Nanobody mutants against a prolyl 4-hydroxylase domain

The target is the prolyl 4-hydroxylase alpha subunit domain-containing protein from the Burkholderia cepacia complex.

Target sequence: MYSPQYIRHEQPFPWADFSGSLQPEAIARLRESFGELALRKVGRASGPEKAYSFLVCSLVRDSARIHEALPEAWDELVAHFTATAYAKLMLELFGVAGTDALLDVEVFKYTESDWIGPHTDRPERLVTHLFYLNEAWESGFGGLLHLLAAPRTDAVVHTIMPLAPASVAFARSEISWHFVSPVAAGRERLSVRIDLKRRM

Starting nanobody, numbered straight along the chain: EVQLVESGGGLVQAGGSLGLSCSASGLLLRYYDMGWYRQAPGKQREFVARIKFYGKTEYADTVKGRFTISRDNAKNTVYLQMNSLKPEDTAVYYCSSKFGGGEAYWGQGTLVTVSS

Here is the predicted structure of the unmutated complex.
């Protein structure tokens, strides 16, 4: 990973958007080989924490690779983000430098009616970094990341299009409310999530 | 709290028209698929019309060409215009809303009676 330029924001909670996190060629190769990943459908229609539905594949769990072999582009992505320099930079950016942290890498696909409702993530999360692989997207397709001032879908403060080469990161807190709106038929929303979490 | 409130039901003669409204609170319609269902006495609840958050509409075969669903996101309201009404259309009409693959929210219903 580069040390890309970023813009830090304080509302509705601390977050940053990045330029140049991944080169366009790398994004294209990830997108072209996306179908080689084995994703599984997961979800809950309701529940006390959050409701959601999407396809997911875990590549790294607790800083350890899950699969012995990945497509070349995905293997390179994992190697890049598991390097010490990335974790150190992200922890410093959000004021948690020196924390002993574990890293997870997960890949997501949202298709028709997939979504995740308002949530703040699990308490052990420190920093979440989201990368988007979609070459074209319009707001009418849904699948927009909404940052919220309160745990309600009408409390939107910022909306982020899931367009490559964008990436966004935020520190988890009791107020870091966010959701991804439902996706329209005929669309596939592709993203990568990198979590830095405290060792439990 | 999400609430859906139907209005516009009543008694109408066969061949007539009636417009139903469903006002939503606690949600923004722009994110929701909205629908109308109906239940006649002794019958199961059946699908009437749906409008997806992105504008696509779907209708039960029994109402195509006679009923029109629409939405006004600014007023947070969905509508069902019913034309050429038949006695078979007599039912309690329910508004529904759904956020992605989540569970549906339902209104309390409004009675439509079509007299011959």
């Amino acid at each position: 990973m580069y040390s890309p330029q970023y813009i830090r924001h304080e509302q509705p909670f601390p977050w940053a958007d990045f330029s140049g996190s991944l080169q366009p060629e790398a994004i294209a190769r990830l997108r072209e080989s996306f179908g080689e990943l084995a994703l599984r459908k997961v979800g809950r229609a309701s529940g006390p924490e959050k409701a959601y539905s999407f396809l997911v594949c875990s590549l790294v769990r607790d800083s350890a690779r899950i699969h012995e072999a990945l497509p070349e582009a995905w293997d390179e992505l994992v190697a890049h983000f598991t390097a010490t320099a990335y974790a150190k930079l992200m922890l410093e950016l959000f004021g948690v430098a020196g924390t002993d942290a574990l890293l997870d890498v997960e890949v997501f696909k949202y298709t028709e009616s997939d979504w995740i409702g308002p949530h703040t993530d699990r308490p052990e999360r420190l920093v979440t970094h989201l990368f988007y692989l979609n070459e074209a997207w319009e707001s009418g397709f849904g699948g927009l990341l909404h940052l919220l001032a309160a745990p309600r879908t009408d409390a939107v403060v910022h909306t982020i299009m899931p367009l490559a080469p964008a990436s966004v990161a935020f520190a988890r807190s009791e107020i870091s409310w966010h959701f991804v709106s439902p996706v329209a038929a005929g669309r596939e929303r592709l993203s990568v999530r990198i979590d830095l979490k405290r060792r439990m | 709290e999400v609430q859906l409130v139907e209005s516009g039901g009543g008694l109408v003669q066969a061949g007539g028209s009636l417009g139903l409204s469903c006002s939503a609170s606690g949600l923004l319609l722009r994110y929701y698929d909205m629908g109308w269902y109906r239940q006649a006495p002794g019958k199961q609840r059946e699908f009437v019309a749906r409008i997806k958050f992105y504008g696509k509409t779907e209708y039960a075969d029994t109402v195509k060409g006679r009923f029109t669903i629409s939405r006004d996101n600014a007023k947070n309201t969905v509508y069902l215009q019913m034309n050429s009404l038949k006695p078979e259309d007599t039912a309690v009409y329910y508004c529904s809303s759904k956020f992605g693959g989540g569970e549906a929210y339902w209104g309390q219903g409004t009675l439509v009676t079509v007299s011959s």

Every structure here is a model, and every outcome is a computed change in binding that no experiment has checked.

Mutant 1. Three substitutions are made: aspartate in place of Tyr31 in CDR1, phenylalanine in place of Tyr54 in CDR2, and tyrosine in place of Phe99 in CDR3. In the starting design, Tyr31 packs against the target's His146, Phe179 and Ser181, Tyr54 against Ala184, and Phe99 against Trp115, Thr153, Phe179 and Pro182. The result is a large predicted loss, and the start remains the incumbent. The model settles on no reliable arrangement, so no new contacts can be read. Aspartate, small and charged, is probably a poor stand-in for an aromatic ring, but the three changes cannot be separated.

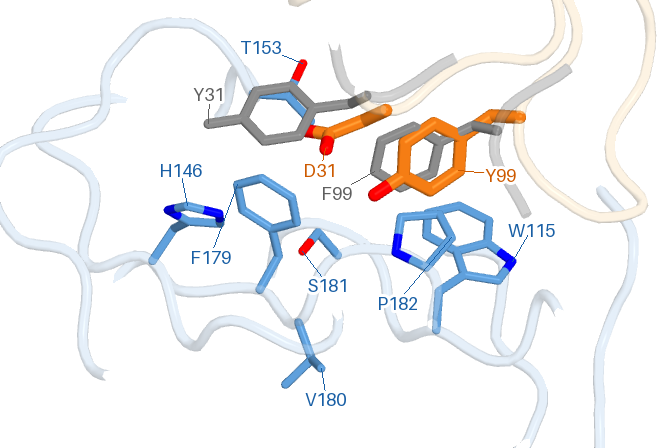
Close-up of aspartate in place of Tyr31 and tyrosine in place of Phe99, with old side chains gray, new ones orange and target residues, including His146, Phe179 and Trp115, blue. Only one of the repeated predictions is pictured each time, with dashes for its possible hydrogen bonds; some don't hold up in repeat predictions, and the text doesn't count them.

Mutant 2. Phenylalanine goes in place of Tyr31 (CDR1) and arginine in place of Lys52 (CDR2). Tyr31 has the contacts described above, while Lys52 only grazes the target's Glu112. The modelled interface improves, and both substitutions are carried forward. Phe31 keeps its three neighbors and adds Thr153; Arg52 holds no lasting contact. The likely reason is that a ring without a hydroxyl suits this largely nonpolar packing, though arginine's share is unknown.

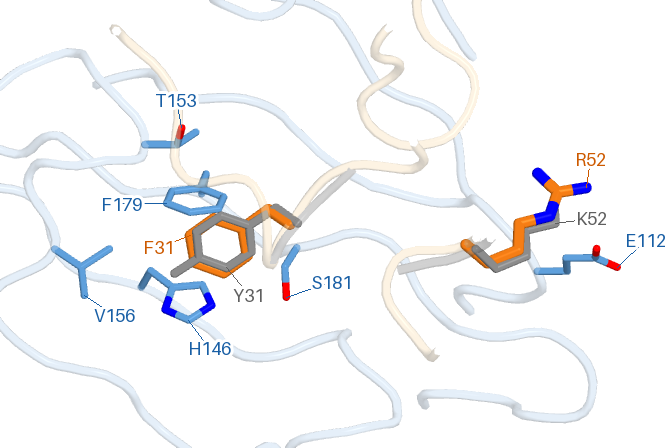
Close-up of phenylalanine in place of Tyr31 and arginine in place of Lys52, near target Glu112, His146, Thr153 and Phe179.

Mutant 3. Leucine goes in place of Phe31 and asparagine in place of Tyr105, in CDR3. Phe31 packs on the target's His146, Thr153, Phe179 and Ser181; Tyr105 has no steady contact. The pair is predicted to impair binding severely, so the incumbent stands. No trustworthy pose emerges to show what replaces the old contacts. Leucine is greasy but lacks an aromatic ring, which may matter here; the change at 105 could also contribute.

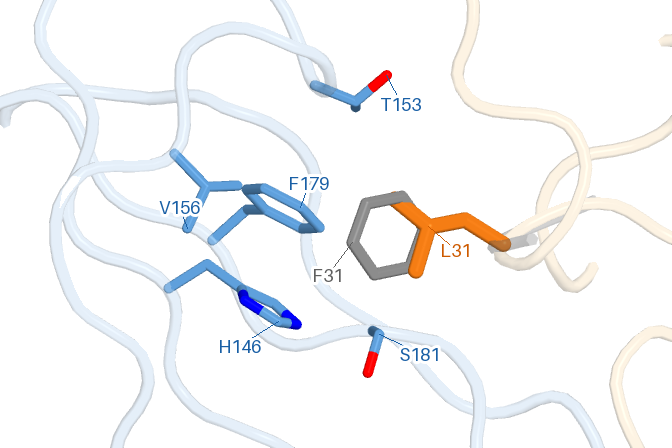
Close-up of leucine in place of Phe31, near target His146, Thr153, Val156 and Phe179.

Mutant 4. Tyrosine goes in place of Gly101 and proline in place of Ala104, both in CDR3. Gly101 shares a backbone-to-backbone hydrogen bond with the target's Ser113, and Ala104 touches nothing steadily. This is a predicted loss, and neither change is kept. Yet Tyr101 gains contacts: its side chain hydrogen-bonds to the backbone of Glu112 and packs on Glu112, Ser113 and Trp115, while the binder's Tyr32 gains a hydrogen bond to Thr153. Pro104 stays clear of the target. These contacts do not explain the loss.

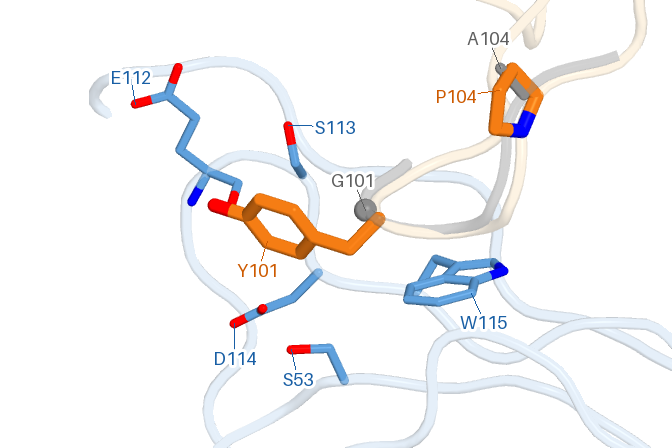
Close-up of tyrosine in place of Gly101 and proline in place of Ala104, near target Glu112, Ser113 and Trp115.

Mutant 5. Methionine goes in place of Phe31 and leucine in place of Tyr105. As before, Phe31 packs on His146, Thr153, Phe179 and Ser181, and Tyr105 makes no steady contact. The modelled interface deteriorates badly, and the incumbent is unchanged. The new contacts cannot be assigned with any confidence. Methionine is nonpolar but flexible and not aromatic, perhaps a weak substitute for the ring, although position 105 changes too.

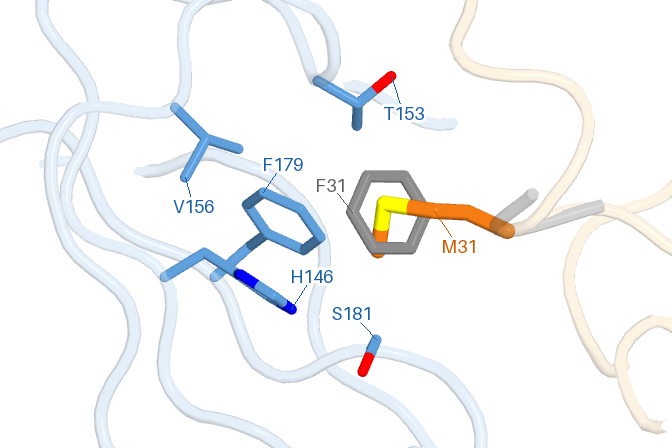
Close-up of methionine in place of Phe31, laid onto the earlier design's pose, near target His146, Thr153 and Phe179.

Mutant 6. Three CDR3 substitutions are combined: leucine in place of Phe99, tyrosine in place of Gly101 and proline in place of Ala104. Phe99 packs on the target's Trp115, Thr153, Phe179 and Pro182; Gly101 bonds to Ser113 through its backbone; Ala104 is idle. The set is predicted to improve binding, and all three are carried forward. Leu99 keeps only Trp115 and Pro182, while Tyr101 makes the same contacts as in mutant 4. Tyr32 hydrogen-bonds to and packs on Thr153, and Leu28 adds a backbone hydrogen bond to it. Phe53 gives up Phe141 and Gly142. Mutant 4 differs only in keeping Phe99, so leucine is what turns that loss into a gain, perhaps because its smaller side chain better accommodates Tyr101.

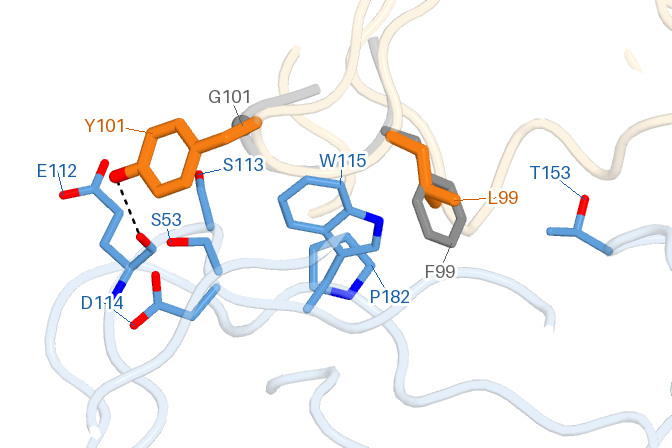
Close-up of leucine in place of Phe99 and tyrosine in place of Gly101, near target Glu112, Trp115, Thr153 and Pro182.

Mutant 7. Phenylalanine goes in place of Leu99, glycine in place of Tyr101 and tyrosine in place of Gly102. Leu99 packs on Trp115 and Pro182, Tyr101 holds Glu112, Ser113 and Trp115, and Gly102 merely skims Ala45 and Trp115. A large predicted loss follows, and the incumbent stays. The prediction gives no dependable placement for the new residues. Adding a bulky ring at Gly102 may crowd the interface, but the other two changes come with it.

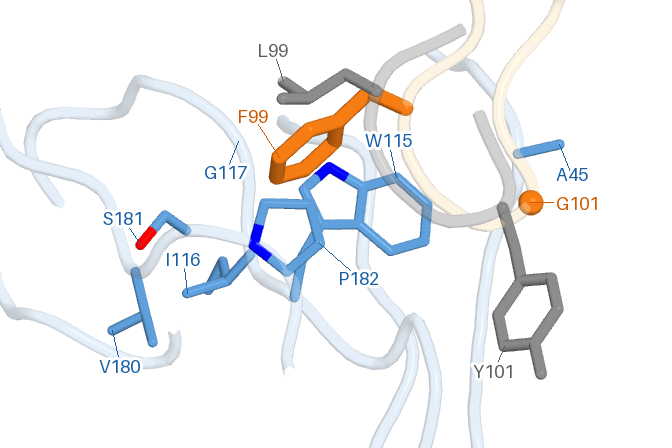
Close-up of phenylalanine in place of Leu99 and glycine in place of Tyr101, laid onto the earlier design's pose, near target Trp115 and Pro182.

Mutant 8. Isoleucine goes in place of Phe31 and phenylalanine in place of Tyr101. Phe31 now packs on His146, Thr153, Val156, Phe179 and Ser181; Tyr101 hydrogen-bonds to the backbone of Glu112 and packs on Glu112, Ser113 and Trp115. Binding is predicted to weaken greatly, so neither change is kept. Ile31 retains only Phe179 and Ser181, and Phe101 packs on Ser53 and Ser113. Leu28 loses its backbone hydrogen bond to Thr153, Tyr32 its packing there, and Glu103 a backbone-to-backbone hydrogen bond with Ala45; Phe53 regains Gly142. Without a hydroxyl, Phe101 cannot replace the tyrosine's hydrogen bond, a probable part of the cost.

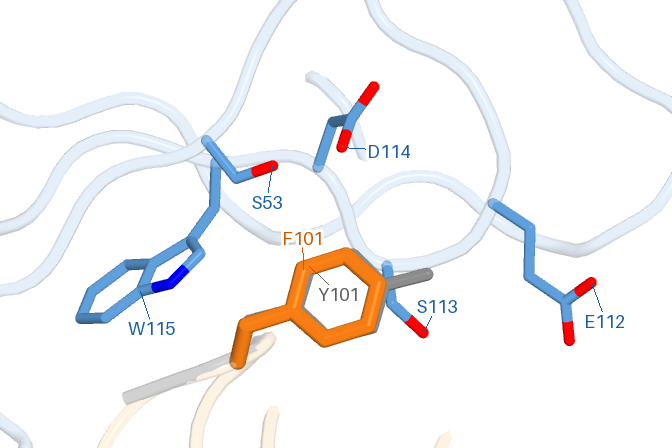
Close-up of phenylalanine in place of Tyr101, near target Ser53, Glu112, Ser113 and Trp115.

Mutant 9. Histidine goes in place of Leu27 (CDR1) and lysine in place of Tyr54 (CDR2). Leu27 only brushes the target's Thr153 and Asp154, whereas Tyr54 packs on Ala184 and Ala185. The mutant suffers a large predicted loss, leaving the incumbent in place. Its binding mode is too uncertain to read. Lysine's charge probably suits the two alanines poorly, though histidine's effect is not isolated.

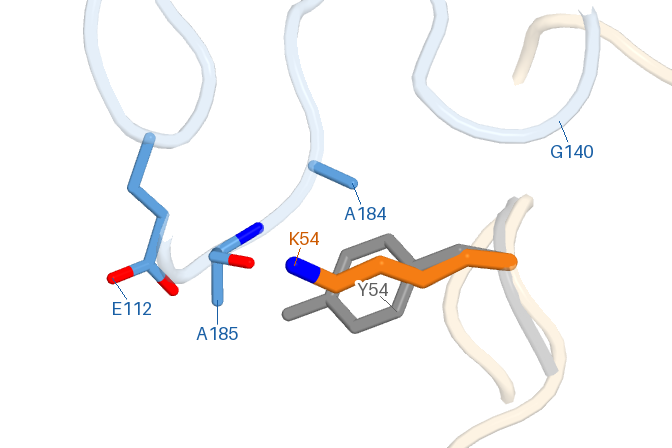
Close-up of lysine in place of Tyr54, laid onto the earlier design's pose, near target Glu112, Gly140, Ala184 and Ala185.

Mutant 10. Lysine goes in place of Arg30 (CDR1) and glutamine in place of Lys98 (CDR3). Neither old residue has a steady contact with the target. The outcome is a predicted gain, and both substitutions are carried forward. The new residues make no steady contact either, and Leu28 even loses its packing on Thr153. The contacts leave this gain unexplained.

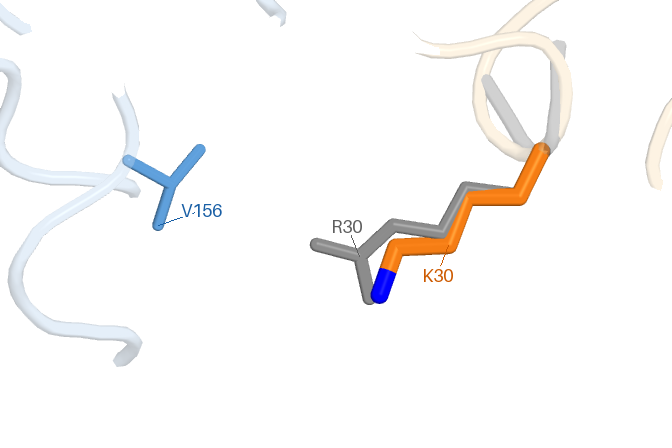
Close-up of lysine in place of Arg30, near target Val156.

Mutant 11. Leucine goes in place of Phe31, leucine in place of Phe53 (CDR2) and phenylalanine in place of Leu99. Phe31 has its five neighbors, Phe53 packs on Gly142, Pro182, Val183 and Ala184, and Leu99 on Trp115 and Pro182. The modelled interface deteriorates sharply, and the incumbent holds. No clear pose is available for comparison. Two aromatic rings are lost at once, a plausible cost, but the three effects remain entangled.

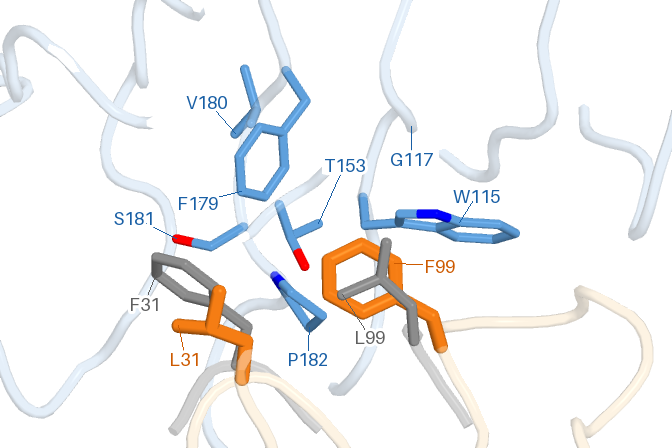
Close-up of leucine in place of Phe31 and phenylalanine in place of Leu99, laid onto the earlier design's pose, near target Trp115, Thr153, Phe179 and Pro182.

Mutant 12. Methionine goes in place of Phe31 and arginine in place of Tyr54. Phe31 packs on His146, Thr153, Val156, Phe179 and Ser181, and Tyr54 on Ala184. This pair is predicted to impair binding by a wide margin and is dropped. The binder is modelled in a different place on the target. There, Met31 packs on Val60, Ala64, Arg65 and Thr82 and makes a backbone hydrogen bond to Arg65, while Arg54 forms a salt bridge with Glu68 and a hydrogen bond to the backbone of Ile66. Arginine's charge finds a partner at this other site, but new polar contacts evidently do not guarantee a better prediction.

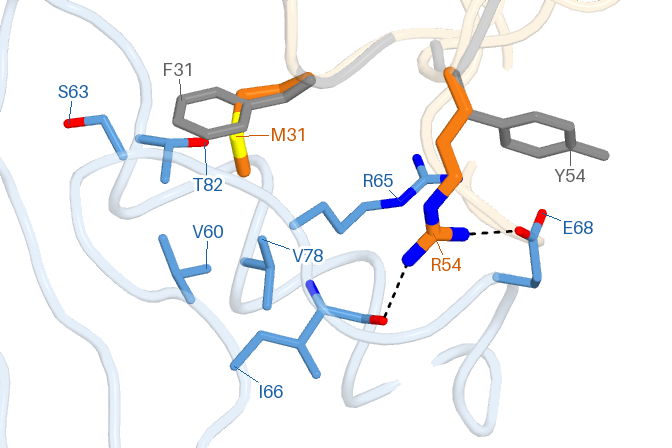
Close-up of methionine in place of Phe31 and arginine in place of Tyr54, with the old binder laid onto the new pose, near target Val60, Arg65, Ile66 and Glu68.

Mutant 13. Arginine goes in place of both Tyr32 and Leu99. Tyr32 hydrogen-bonds to and packs on Thr153; Leu99 packs on Trp115 and Pro182. There is a large predicted loss, and the incumbent remains. The model offers no pose firm enough to interpret. A charged side chain is likely a poor match for Leu99's nonpolar contacts, though either arginine could be responsible.

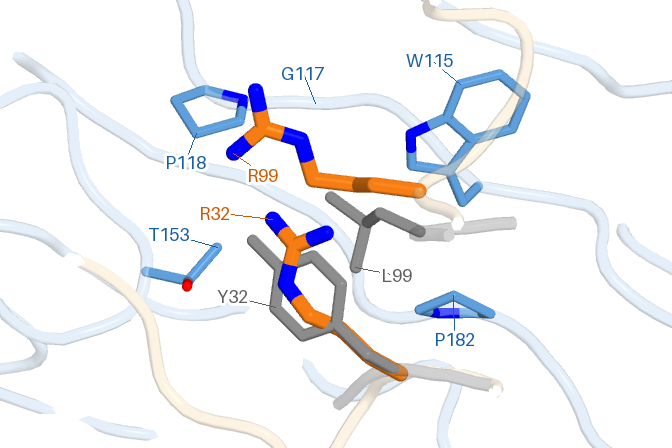
Close-up of arginine in place of Tyr32 and Leu99, laid onto the earlier design's pose, near target Trp115, Thr153 and Pro182.

Mutant 14. Tyrosine goes in place of Phe31 and glutamine in place of Phe53. Phe31 has its usual five neighbors, and Phe53 packs on Gly142, Pro182, Val183 and Ala184. Predicted binding falls steeply, and both substitutions are set aside. The new contacts are unresolved. Glutamine is polar and has no ring, so it may serve poorly at 53, but the return of Tyr31 is tested alongside it.

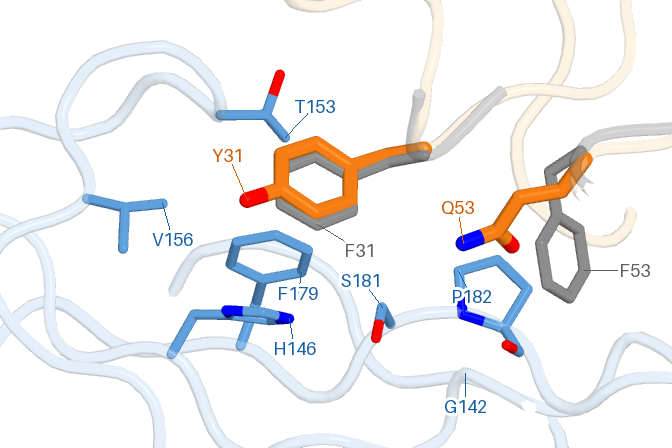
Close-up of tyrosine in place of Phe31 and glutamine in place of Phe53, laid onto the earlier design's pose, near target Gly142, His146, Phe179 and Pro182.

Mutant 15. Tyrosine goes in place of Phe31 and isoleucine in place of Gly100 (CDR3). Phe31 packs as before, and Gly100 only skirts Ser113, Trp115 and Pro182. Once more the predicted loss is large, and the incumbent is kept. No settled complex appears in the model. Isoleucine puts bulk where glycine has no side chain, a possible source of crowding, with Tyr31 again a second suspect.

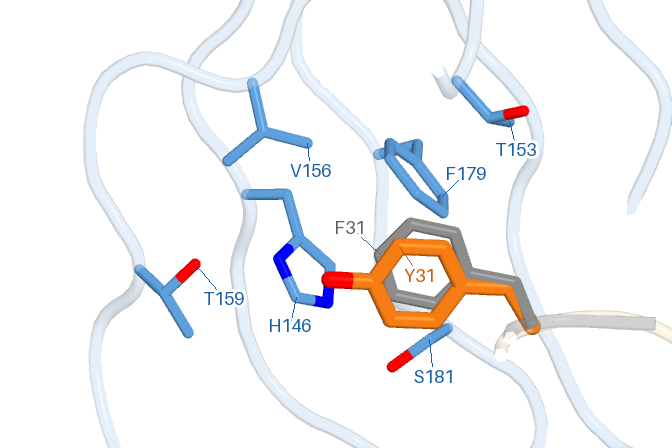
Close-up of tyrosine in place of Phe31, laid onto the earlier design's pose, near target His146, Thr153, Val156 and Phe179.

Mutant 16. Phenylalanine goes in place of Leu99 and glycine in place of Tyr101. Leu99 packs on Trp115 and Pro182; Tyr101 hydrogen-bonds to the backbone of Glu112 and packs on Ser113 and Trp115. The modelled interface deteriorates by a large step, so the incumbent survives. The binder shifts: Phe99 moves to Thr153 and Phe179, and Gly101 has no steady contact. Leu28 loses its backbone hydrogen bond to Thr153, and Glu103 loses both its backbone bond and its packing at Ala45. Glycine has no side chain to replace Tyr101's contacts, which probably contributes.

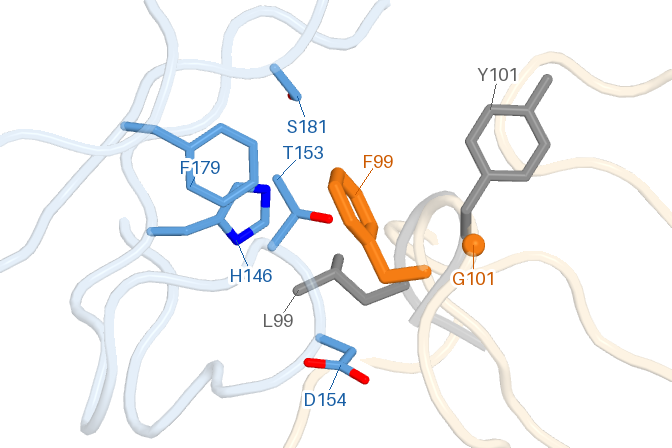
Close-up of phenylalanine in place of Leu99 and glycine in place of Tyr101, with the old binder laid onto the new pose, near target His146, Thr153, Asp154 and Phe179.

Mutant 17. Phenylalanine goes in place of Tyr54, lysine in place of Leu99 and arginine in place of Gly102. Tyr54 packs on Ala184, Leu99 on Trp115 and Pro182, and Gly102 just reaches Ala45 and Trp115. The three together bring a large predicted loss and are not kept. How this mutant would sit on the target is unclear. Lysine's charge probably fits Leu99's nonpolar surroundings badly, but the blame cannot be divided.

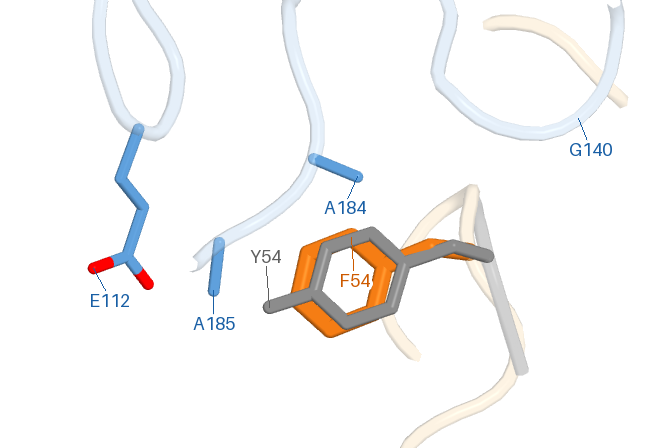
Close-up of phenylalanine in place of Tyr54, laid onto the earlier design's pose, near target Glu112, Gly140, Ala184 and Ala185.

The best design overall is mutant 10, with a large predicted gain over the start and a confidently modelled interface. It carries Lys30, Phe31, Arg52, Gln98, Leu99, Tyr101 and Pro104.

Final sequence: EVQLVESGGGLVQAGGSLGLSCSASGLLLKFYDMGWYRQAPGKQREFVARIRFYGKTEYADTVKGRFTISRDNAKNTVYLQMNSLKPEDTAVYYCSSQLGYGEPYWGQGTLVTVSS

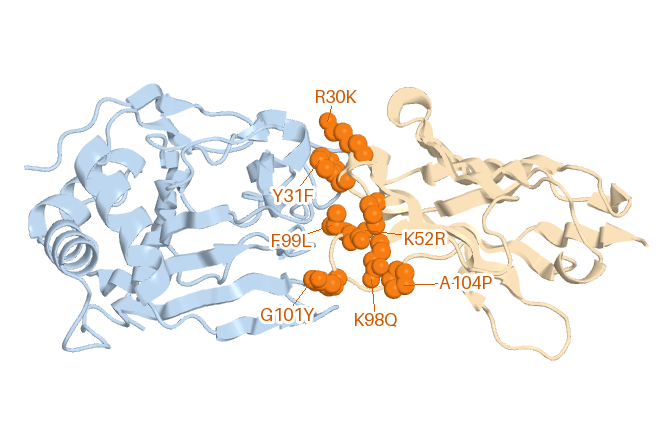
The whole final complex, with the target pale blue, the binder pale orange and the side chains that differ from the start shown as orange spheres.

What this target wants from a binder

The predictions favor an aromatic residue at position 31, against the target's His146, Thr153, Val156, Phe179 and Ser181. Phenylalanine is the best found; tyrosine serves in the start but appears in two later losing pairs. Aspartate, leucine, methionine and isoleucine all occur in heavily losing mutants, always with other changes.

In CDR2, they favor keeping Phe53 on Gly142, Pro182, Val183 and Ala184, and Tyr54 on Ala184. Leucine or glutamine at 53, and phenylalanine, lysine or arginine at 54, appear only in losing combinations.

In CDR3, Leu99 and Tyr101 work as a pair. Leucine offers a modest nonpolar side chain to Trp115 and Pro182, while tyrosine supplies both a ring and a hydrogen bond to the backbone of Glu112. Tyr101 beside Phe99 does worse, the one comparison that isolates position 99. Charge at 99 is best avoided, as is bulk at Gly100 or Gly102, though neither warning is tested alone.

Around this core, Tyr32 and the backbone of Leu28 hold Thr153, and Glu103 meets Ala45. The gain that comes with Lys30 and Gln98 is a reminder that some predicted improvements have no visible cause in the contacts.